The target is a YokE-like PH domain-containing protein from Lachnospiraceae, possibly just one domain of it: METKFRKISNFQKVILDTILFESKYPVLFTCKNDKDIYLFICCFVNFEKIKWIGTRTTYDNLIDLLENKITIRDAFLNGTNNKIMIEYDGKEVEYELKKSSEIPDEILPTVGEYMDAEEGEYEYKRICQNWRR

The starting binder is an antibody Fv: VH: EVQLVQSGAEVKKPGESLKISCRGSGYFFRYFLIGWVRQMPGKGLEWMGIIIPFSSDTRYSPSFQGQVTISADKSINTAYLQWSSLKASDTAMYYCAREKVFNDLGPGDFDYWGQGTLVTVSS VL: DIQMTQSPSSLSASVGDRVTITCRASQSGNSVLNWYQQKPGKTPKLLIYANSNLQSGVPSRFSGSGSGTDFTLTISSLQPEDFATYYCQQTNVKGGYSFGQGTKVEIK

Backbone model:
């Protein structure tokens, strides 16, 4: 899974930056290129496939997320209007660009959910310090 | 911390329905597979079925297909096991357990377990 | 479903003994084998996952080995707290999660 994400460089030439939450594979993570940083979250999973939705964002917005100042949904919605859908079926990765208006509410991050559900507060502080540089 | 808390013990008669629950906390519940495991008195562990709470996608052990219904409500971090008509042979301890889930065809393991729900079915 | 057969069904051993429990799958496949410990009146606990990986917090005296159809759990030096029933479990890519029938370990 991580190797496949590193190979999605064809989309805006991005590479995996930081995994914020995962099970066996990334659930919430960032990707970046020379200019921009993107936030991705899993929006669907079953026995056959995994889908993520992503948005271009800012380091300030991501820091607010990891410091529990905003919800995961707010962090995602604070990104740009252009969204990225990624689908992985166990073999191939595909992506599609969409506008926020084209995205059903039910695939957006859950209302009212913060990052504080994780054991990782020292790690998040270290990540935020790195991002502030 | 990861916890799975199951509903309390049940005493039922044959023919009655029953729905028991498993509530997860300390993690993002919907992204992890939940399995149900039966242990009959003095016997070993038997897997019954599994569910991905995010999508409600389910798979049953052949021995339990059509015998029980597994469901989930991801909005309240809860999975369910239910019978439409209990039999005396359904008397057992029932466990829920968590497995990490992705579109990873690789096999998993049950790393966290609920405390169990004792179901007694007697006439 | 793949059937899992454990041997022996029970054993008695002294503190300090090396204990070996075997598990045989009815067929080979792209699957892994897990080992669980269940003490009387308690919930099962994962010991070994994916054939030989030790779960966090589990003492190093536990080890797993094997491949194909034959798998082994070894306790290198049995301790009083190791009195329990042990289960193997094979999982596969199609969602099968079959357990062995269990091996009860009693301390003399």
């Amino acid at each position: 899974m991580e190797t496949k994400f590193r190979k999605i460089s064809n989309f805006q030439k991005v590479i995996l930056d930081t995994i914020l939450f995962e099970s066996k594979y990334p659930v919430l993570f960032t990707c970046k290129n020379d200019k921009d940083i993107y936030l991705f979250i899993c929006c669907f999973v079953n026995f056959e496939k995994i889908k993520w939705i992503g948005t271009r964002t800012t380091y300030d917005n991501l820091i607010d997320l990891l410091e529990n100042k905003i919800t995961i949904r707010d962090a995602f919605l604070n990104g740009t209007n252009n969204k990225i859908m990624i689908e992985y079926d166990g073999k191939e990765v595909e992506y599609e660009l969409k506008k926020s208006s084209e995205i059903p509410d039910e695939i957006l991050p859950t209302v009212g959910e913060y990052m504080d559900a994780e054991e990782g507060e020292y790690e998040y502080k270290r990540i935020c310090q790195n991002w502030r540089r | 911390e990861v916890q799975l808390v199951q509903s309390g013990a049940e005493v039922k008669k044959p023919g009655e329905s029953l729905k028991i629950s498993c509530r997860g906390s300390g993690y993002f519940f919907r992204y992890f597979l939940i399995g149900w495991v039966r242990q009959m008195p003095g016997k070993g562990l038997e897997w019954m079925g599994i569910i991905i709470p995010f999508s409600s996608d389910t798979r049953y052990s052949p021995s339990f297909q059509g015998q029980v219904t597994i469901s989930a409500d991801k909005s309240i971090n809860t999975a369910y096991l239910q019978w439409s008509s209990l039999k005396a042979s359904d008397t057992a301890m029932y466990y829920c357990a968590r497995e990490k889930v992705f579109n990873d065809l690789g096999p998993g393991d049950f790393d966290y377990w609920g405390q169990g729900t004792l179901v007694t079915v007697s006439s | 479903d793949i059937q899992m057969t454990q041997s022996p069904s029970s054993l008695s051993a002294s503190v300090g003994d090396r204990v070996t429990i075997t598990c045989r799958a009815s067929q080979s496949g792209n699957s892994v084998l897990n080992w669980y410990q269940q003490k009387p009146g308690k919930t099962p606990k994962l010991l070994i996952y994916a054939n030989s990986n030790l779960q966090s917090g589990v003492p190093s005296r536990f080890s797993g080995s094997g491949s194909g159809t034959d798998f082994t759990l070894t306790i290198s030096s049995l301790q009083p707290e190791d009195f329990a029933t042990y289960y193997c479990q094979q999982t596969n890519v199609k969602g099968g999660y079959s357990f062995g029938q269990g091996t009860k370990v009693e301390i003399k």

Heavy- and light-chain residues take the prefixes H: and L:, and target residues take none. Numbering is sequential along each chain, not by an antibody scheme. All structures and outcomes here are computed, and none is measured.

The site centers on a target strand and adjoining loop, Cys42 to Phe47, which CDR-H2 follows. CDR-H1 reaches Phe21, Val27, Cys42, Ile72, Thr110 and Glu113, while CDR-H3 meets Ser23 and Lys24. The starting binder is the first running best.

After H:G26A + H:Y27G, is the binder predicted to attach better? No, about as before. Neither CDR-H1 position holds a steady contact to begin with, and the replacements only graze Asp116 and Glu113. Next door, H:Phe28 trades Glu113 for Val27. The large tyrosine appears dispensable here, but the running best is unchanged.

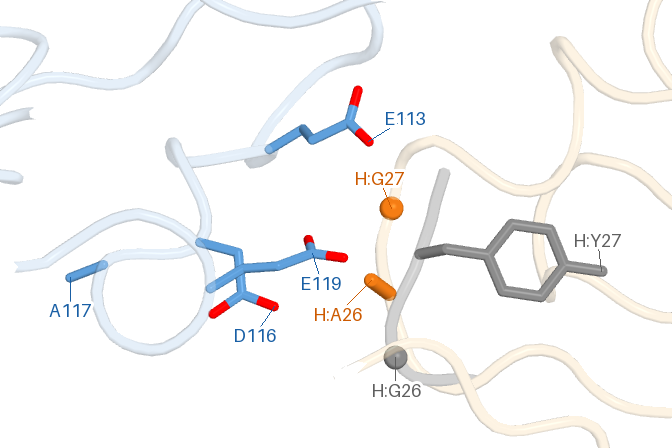
H:G26A + H:Y27G near Glu113 and Asp116, with old side chains gray, new ones orange and target residues blue. These views use one predicted model apiece and draw its polar contacts as dashes; the text counts only contacts that most of the models share.

Does H:F54H + H:D104L make the modelled binder stickier? No, less sticky. In CDR-H2, histidine keeps the phenylalanine's contacts with Cys43, Phe44 and Val45 and adds a hydrogen bond to the Cys43 backbone. In CDR-H3, an aspartate that brushes Lys24 becomes a leucine resting on Lys4, Ile50 and Tyr88. These gains do not explain the decline, though burying a more polar ring at H:54 may carry a cost.

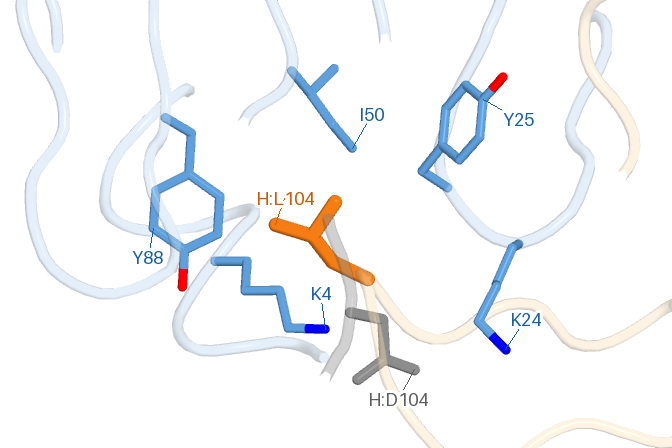
H:D104L with Lys4, Lys24, Ile50 and Tyr88.

Does H:I52T + H:D57E impair predicted binding? No, it is left about intact. In CDR-H2, the smaller threonine keeps Phe47 but gives up Val45 and Asn46. The longer glutamate hydrogen-bonds to Asn46, where aspartate bonds to the Phe47 backbone, and H:Leu105 picks up Tyr88. Losses and gains may cancel, and the pair is not kept.

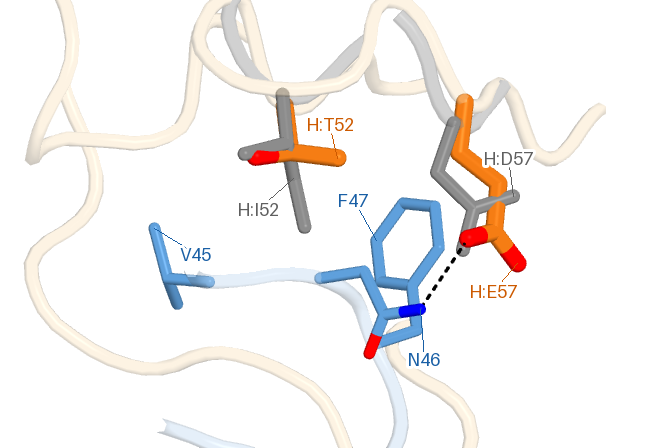
H:I52T + H:D57E beside Val45, Asn46 and Phe47.

For predicted binding, is H:F28V + H:R59L an upgrade or a downgrade? A downgrade. H:Phe28 spans Phe21, Ile72 and Glu113, whereas valine reaches only Phe21. Leucine at H:59 lies against Phe47, as arginine does. The shorter reach at H:28 is the likelier cause, and a new salt bridge from H:Glu99 to Lys24 does not make up the difference.

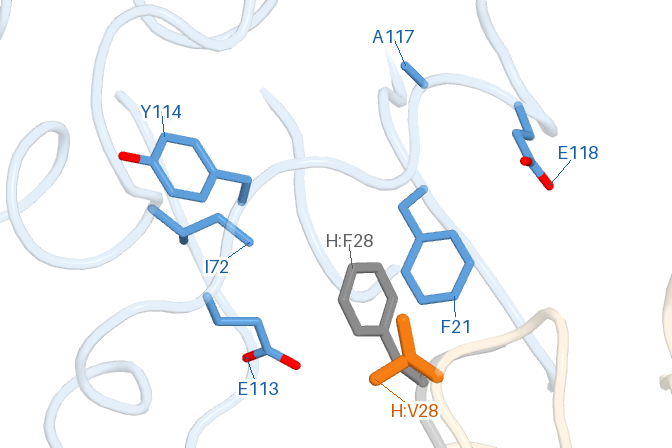
H:F28V with Phe21, Ile72 and Glu113.

With H:F28L + H:G106W, should the binder attach better? No, it is predicted to attach less well. Leucine retains Phe21 and Glu113 but misses Ile72, suggesting that greasiness alone cannot replace the ring. Tryptophan in CDR-H3 only skims Lys24, like the glycine before it, so it adds bulk without a new partner and may also constrain the loop.

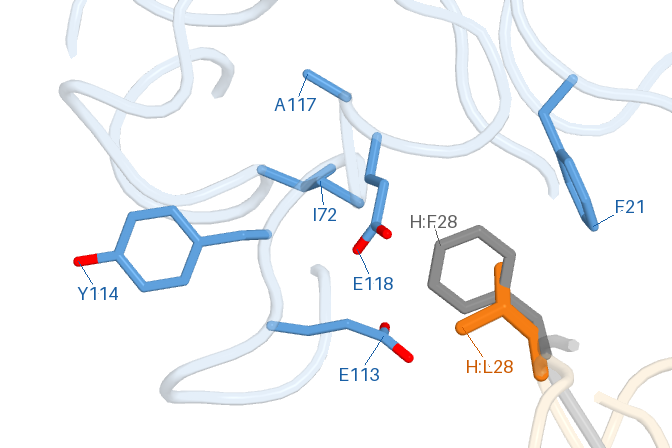
H:F28L with Phe21, Ile72 and Glu113.

Is H:F54D + H:N103G expected to make the binder stickier? No, far less sticky, and no reliable bound arrangement emerges. H:Asn103 has only a glancing contact with Phe47, whereas H:Phe54 covers Cys43 to Val45. A charge is probably unwelcome on that largely nonpolar patch, though glycine could also loosen CDR-H3.

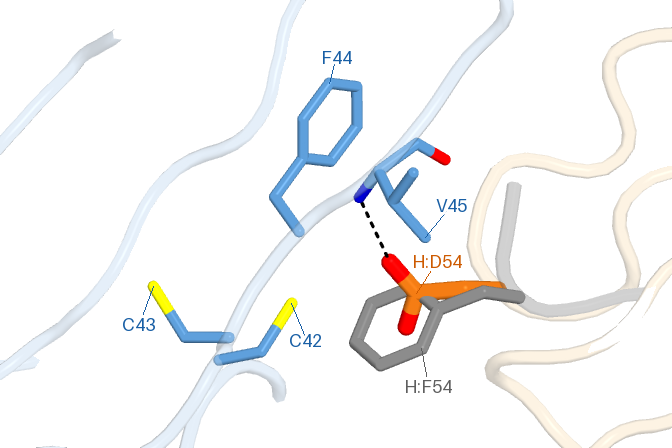
H:F54D beside Cys43, Phe44 and Val45.

Does H:F102H + H:L105F impair binding in the model? No, it improves it. H:102 loses its contact with Ser23, but H:105 goes from having no steady partner to lying against Tyr25 and Tyr88. H:Glu99 also forms a salt bridge with Lys24. A ring nestling against tyrosines is a plausible source of the gain, although neither mutation is tested alone. Both enter the running best.

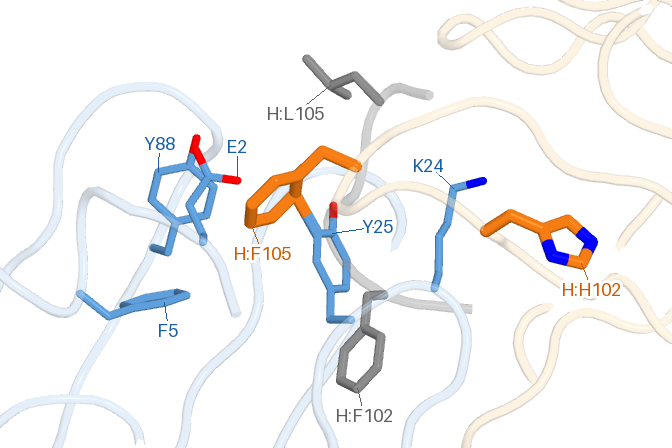
H:F102H + H:L105F near Lys24, Tyr25 and Tyr88, with the old binder laid onto the new pose.

Is H:Y31H + H:F54I a predicted upgrade or downgrade? A large downgrade. In CDR-H1, histidine still touches Val27 and Cys42, but the tyrosine's hydrogen bonds with Ser23 and the Cys42 backbone give way to bonds with Tyr25. Isoleucine at H:54 keeps Cys43 and Val45 and loses Phe44. Both changes plausibly loosen the hold on the central strand.

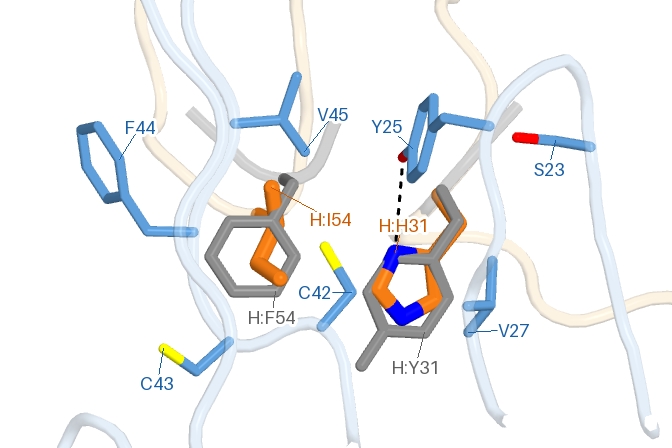
H:Y31H + H:F54I with Tyr25, Val27, Cys42 and Phe44.

After H:F54S + H:F105L, does the modelled binder attach better? No, far less well. Serine offers a hydrogen bond to the Val45 backbone in place of the ring's broad packing. H:105 leaves Tyr25 and Tyr88 for Glu48. The binder shifts, breaking the bond from H:Asp57 to Phe47 and the H:Glu99 salt bridge. Removing both rings seems to unseat it.

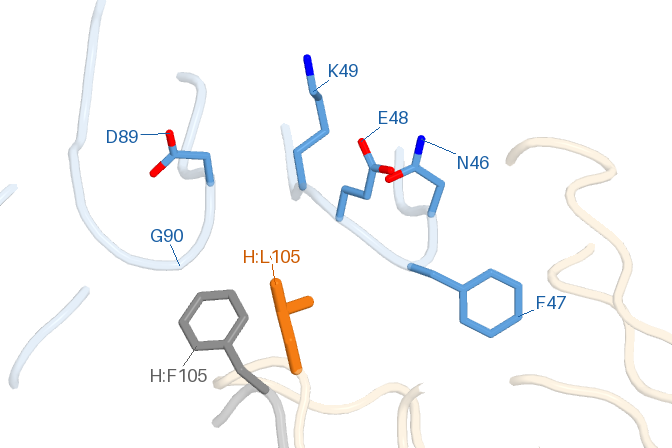
H:F105L near Phe47, Glu48 and Lys49, with the old binder laid onto the new pose.

Does H:F28T + H:F105I make the binder stickier, as computed? No, much less sticky. In the running best, H:Phe28 touches Phe21, Ile72, Glu113 and Met115, and threonine keeps only Phe21. Isoleucine at H:105 loses both tyrosines and finds no steady substitute. These shorter, branched side chains apparently cannot cover what the flat rings do.

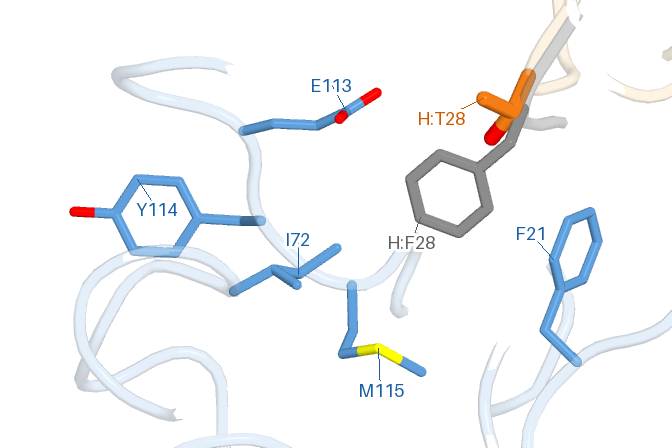
H:F28T with Phe21, Ile72, Glu113 and Met115.

Is H:V101L + H:N103L predicted to impair binding? No, it improves binding. H:101 moves from Lys24 onto Ser23, Tyr25 and Val45, with its backbone hydrogen-bonding to Ser23. H:103, without a steady contact as asparagine, now settles among Tyr25, Lys49, Ile50 and Tyr88. Leucine suits these rings and hydrocarbon surfaces, which probably outweighs losing the H:Glu99 salt bridge and the contact of H:Phe105 with Tyr25. Both mutations join the running best.

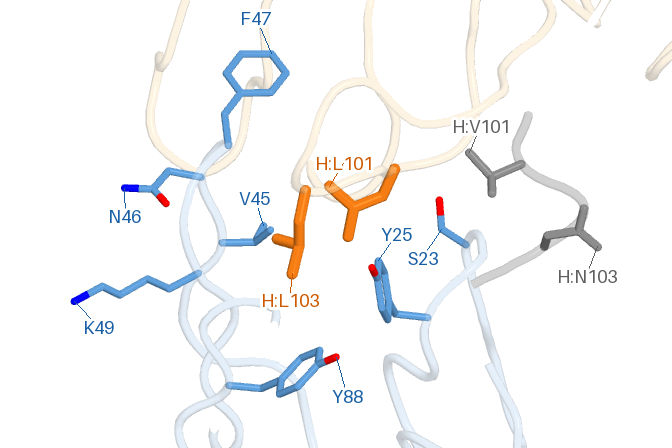
H:V101L + H:N103L with Ser23, Tyr25, Val45, Lys49 and Tyr88, with the old binder laid onto the new pose.

For modelled binding, is H:F54I + H:T58S an upgrade or a downgrade? A downgrade. Isoleucine again misses Phe44, and H:Asp57 loses its bond to the Phe47 backbone. H:58 merely brushes Phe47 as either threonine or serine, so the missing ring is the stronger suspect. The drop is milder than in the step with H:Y31H, hinting that H:Tyr31 matters too, though the running best differs.

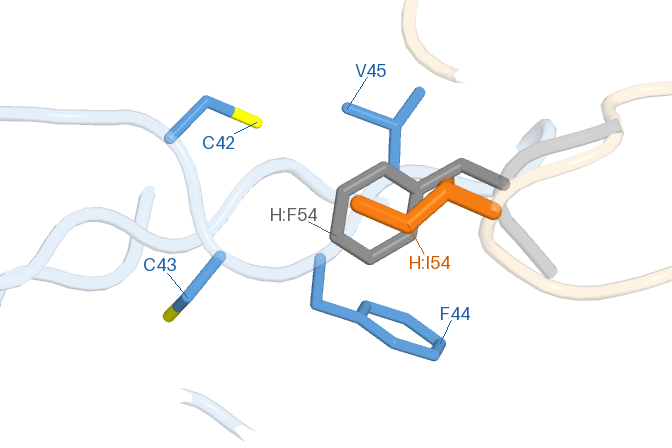
H:F54I beside Cys43, Phe44 and Val45.

With H:D57E + H:L103N, is the binder expected to attach better? No, less well. Glutamate keeps only its packing against Phe47, losing Asn46 and the backbone bond. Asparagine touches Lys4 and Tyr25 but leaves Lys49, Ile50 and Tyr88. H:Phe105 moves onto Lys49 and Ile50, and H:Asp104 pairs with Lys4, yet neither appears to compensate.

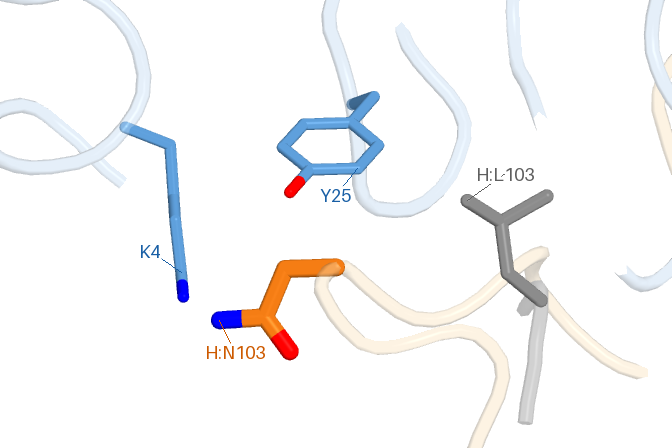
H:L103N near Lys4 and Tyr25, with the old binder laid onto the new pose.

Does H:R30S + H:I50F make the predicted complex stickier? No, far less sticky. H:Arg30 in CDR-H1 forms a salt bridge with Glu113 and a hydrogen bond to Thr110, and the short, neutral serine makes neither. H:50 in CDR-H2 touches Phe47 before and after. The lost polar anchor is the visible explanation, although the larger ring could also crowd its neighbors.

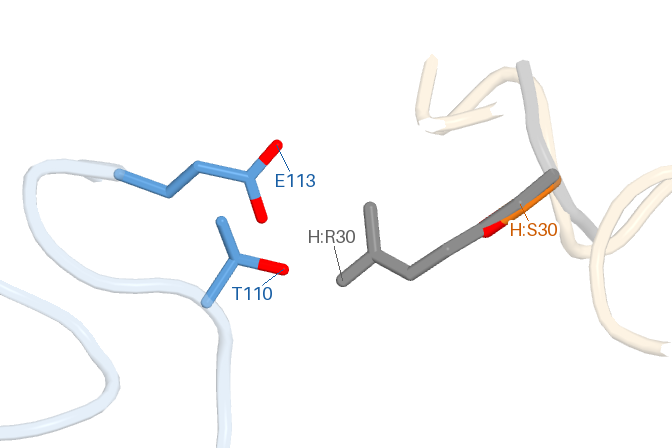
H:R30S with Thr110 and Glu113.

Does H:L103N + H:F105L impair computed binding? Yes, binding is impaired. Asparagine leaves the patch around Tyr25 and Tyr88 and only grazes Met1, Lys4 and Lys24. H:105 exchanges Phe47, its partner in the running best, for Ile50. Both steps containing H:L103N fare worse, which supports a role for leucine without isolating it.

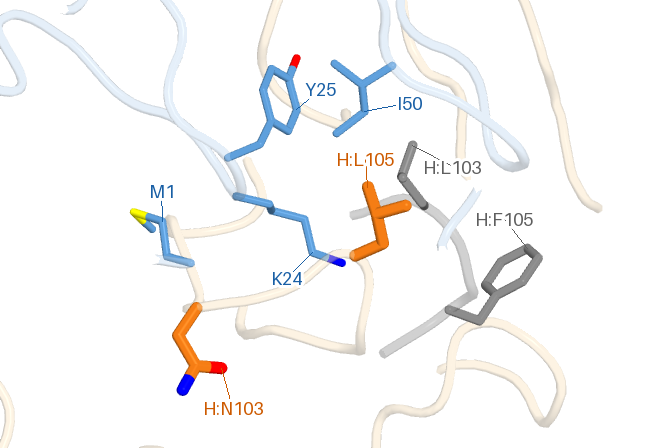
H:L103N + H:F105L near Lys24, Tyr25 and Ile50, with the old binder laid onto the new pose.

The overall best carries H:V101L + H:F102H + H:N103L + H:L105F, all in CDR-H3. It has a confidently modelled interface and is predicted to bind far better than the start.

Its sequence is: VH: EVQLVQSGAEVKKPGESLKISCRGSGYFFRYFLIGWVRQMPGKGLEWMGIIIPFSSDTRYSPSFQGQVTISADKSINTAYLQWSSLKASDTAMYYCAREKLHLDFGPGDFDYWGQGTLVTVSS VL: DIQMTQSPSSLSASVGDRVTITCRASQSGNSVLNWYQQKPGKTPKLLIYANSNLQSGVPSRFSGSGSGTDFTLTISSLQPEDFATYYCQQTNVKGGYSFGQGTKVEIK

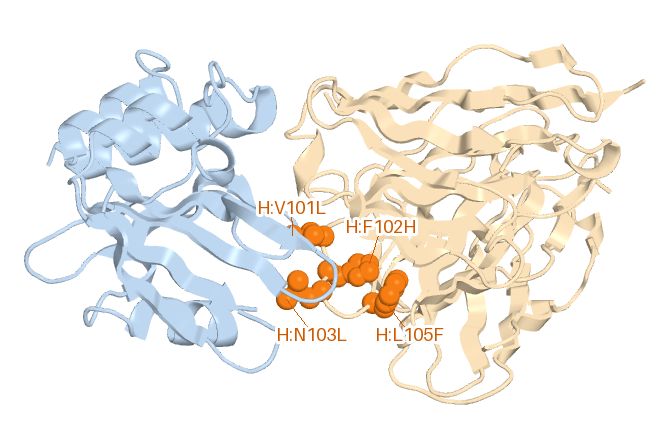
The whole final complex, with the target pale blue, the binder pale orange and side chains that differ from the start as orange spheres.

For this target, the predictions favor a heavy-chain interface built on aromatic and other nonpolar side chains, though paired mutations leave individual credit uncertain. They favor phenylalanine at H:28 against Phe21 and Ile72 and at H:54 across Cys43 to Val45, tyrosine at H:31 bonding to the Cys42 backbone, and arginine at H:30 facing Glu113. Phe47 is best kept surrounded by H:Leu33, CDR-H2 and H:Phe105, with some apparent latitude at H:52 and H:57. In CDR-H3, the preference is for leucines at H:101 and H:103, covering Tyr25, Val45, Ile50 and Tyr88.

The predictions argue against smaller or more polar replacements for the rings at H:28, H:31, H:54 and H:105, against removing the charge at H:30, and against asparagine at H:103. An extra hydrogen bond or salt bridge does not appear to repay lost nonpolar packing.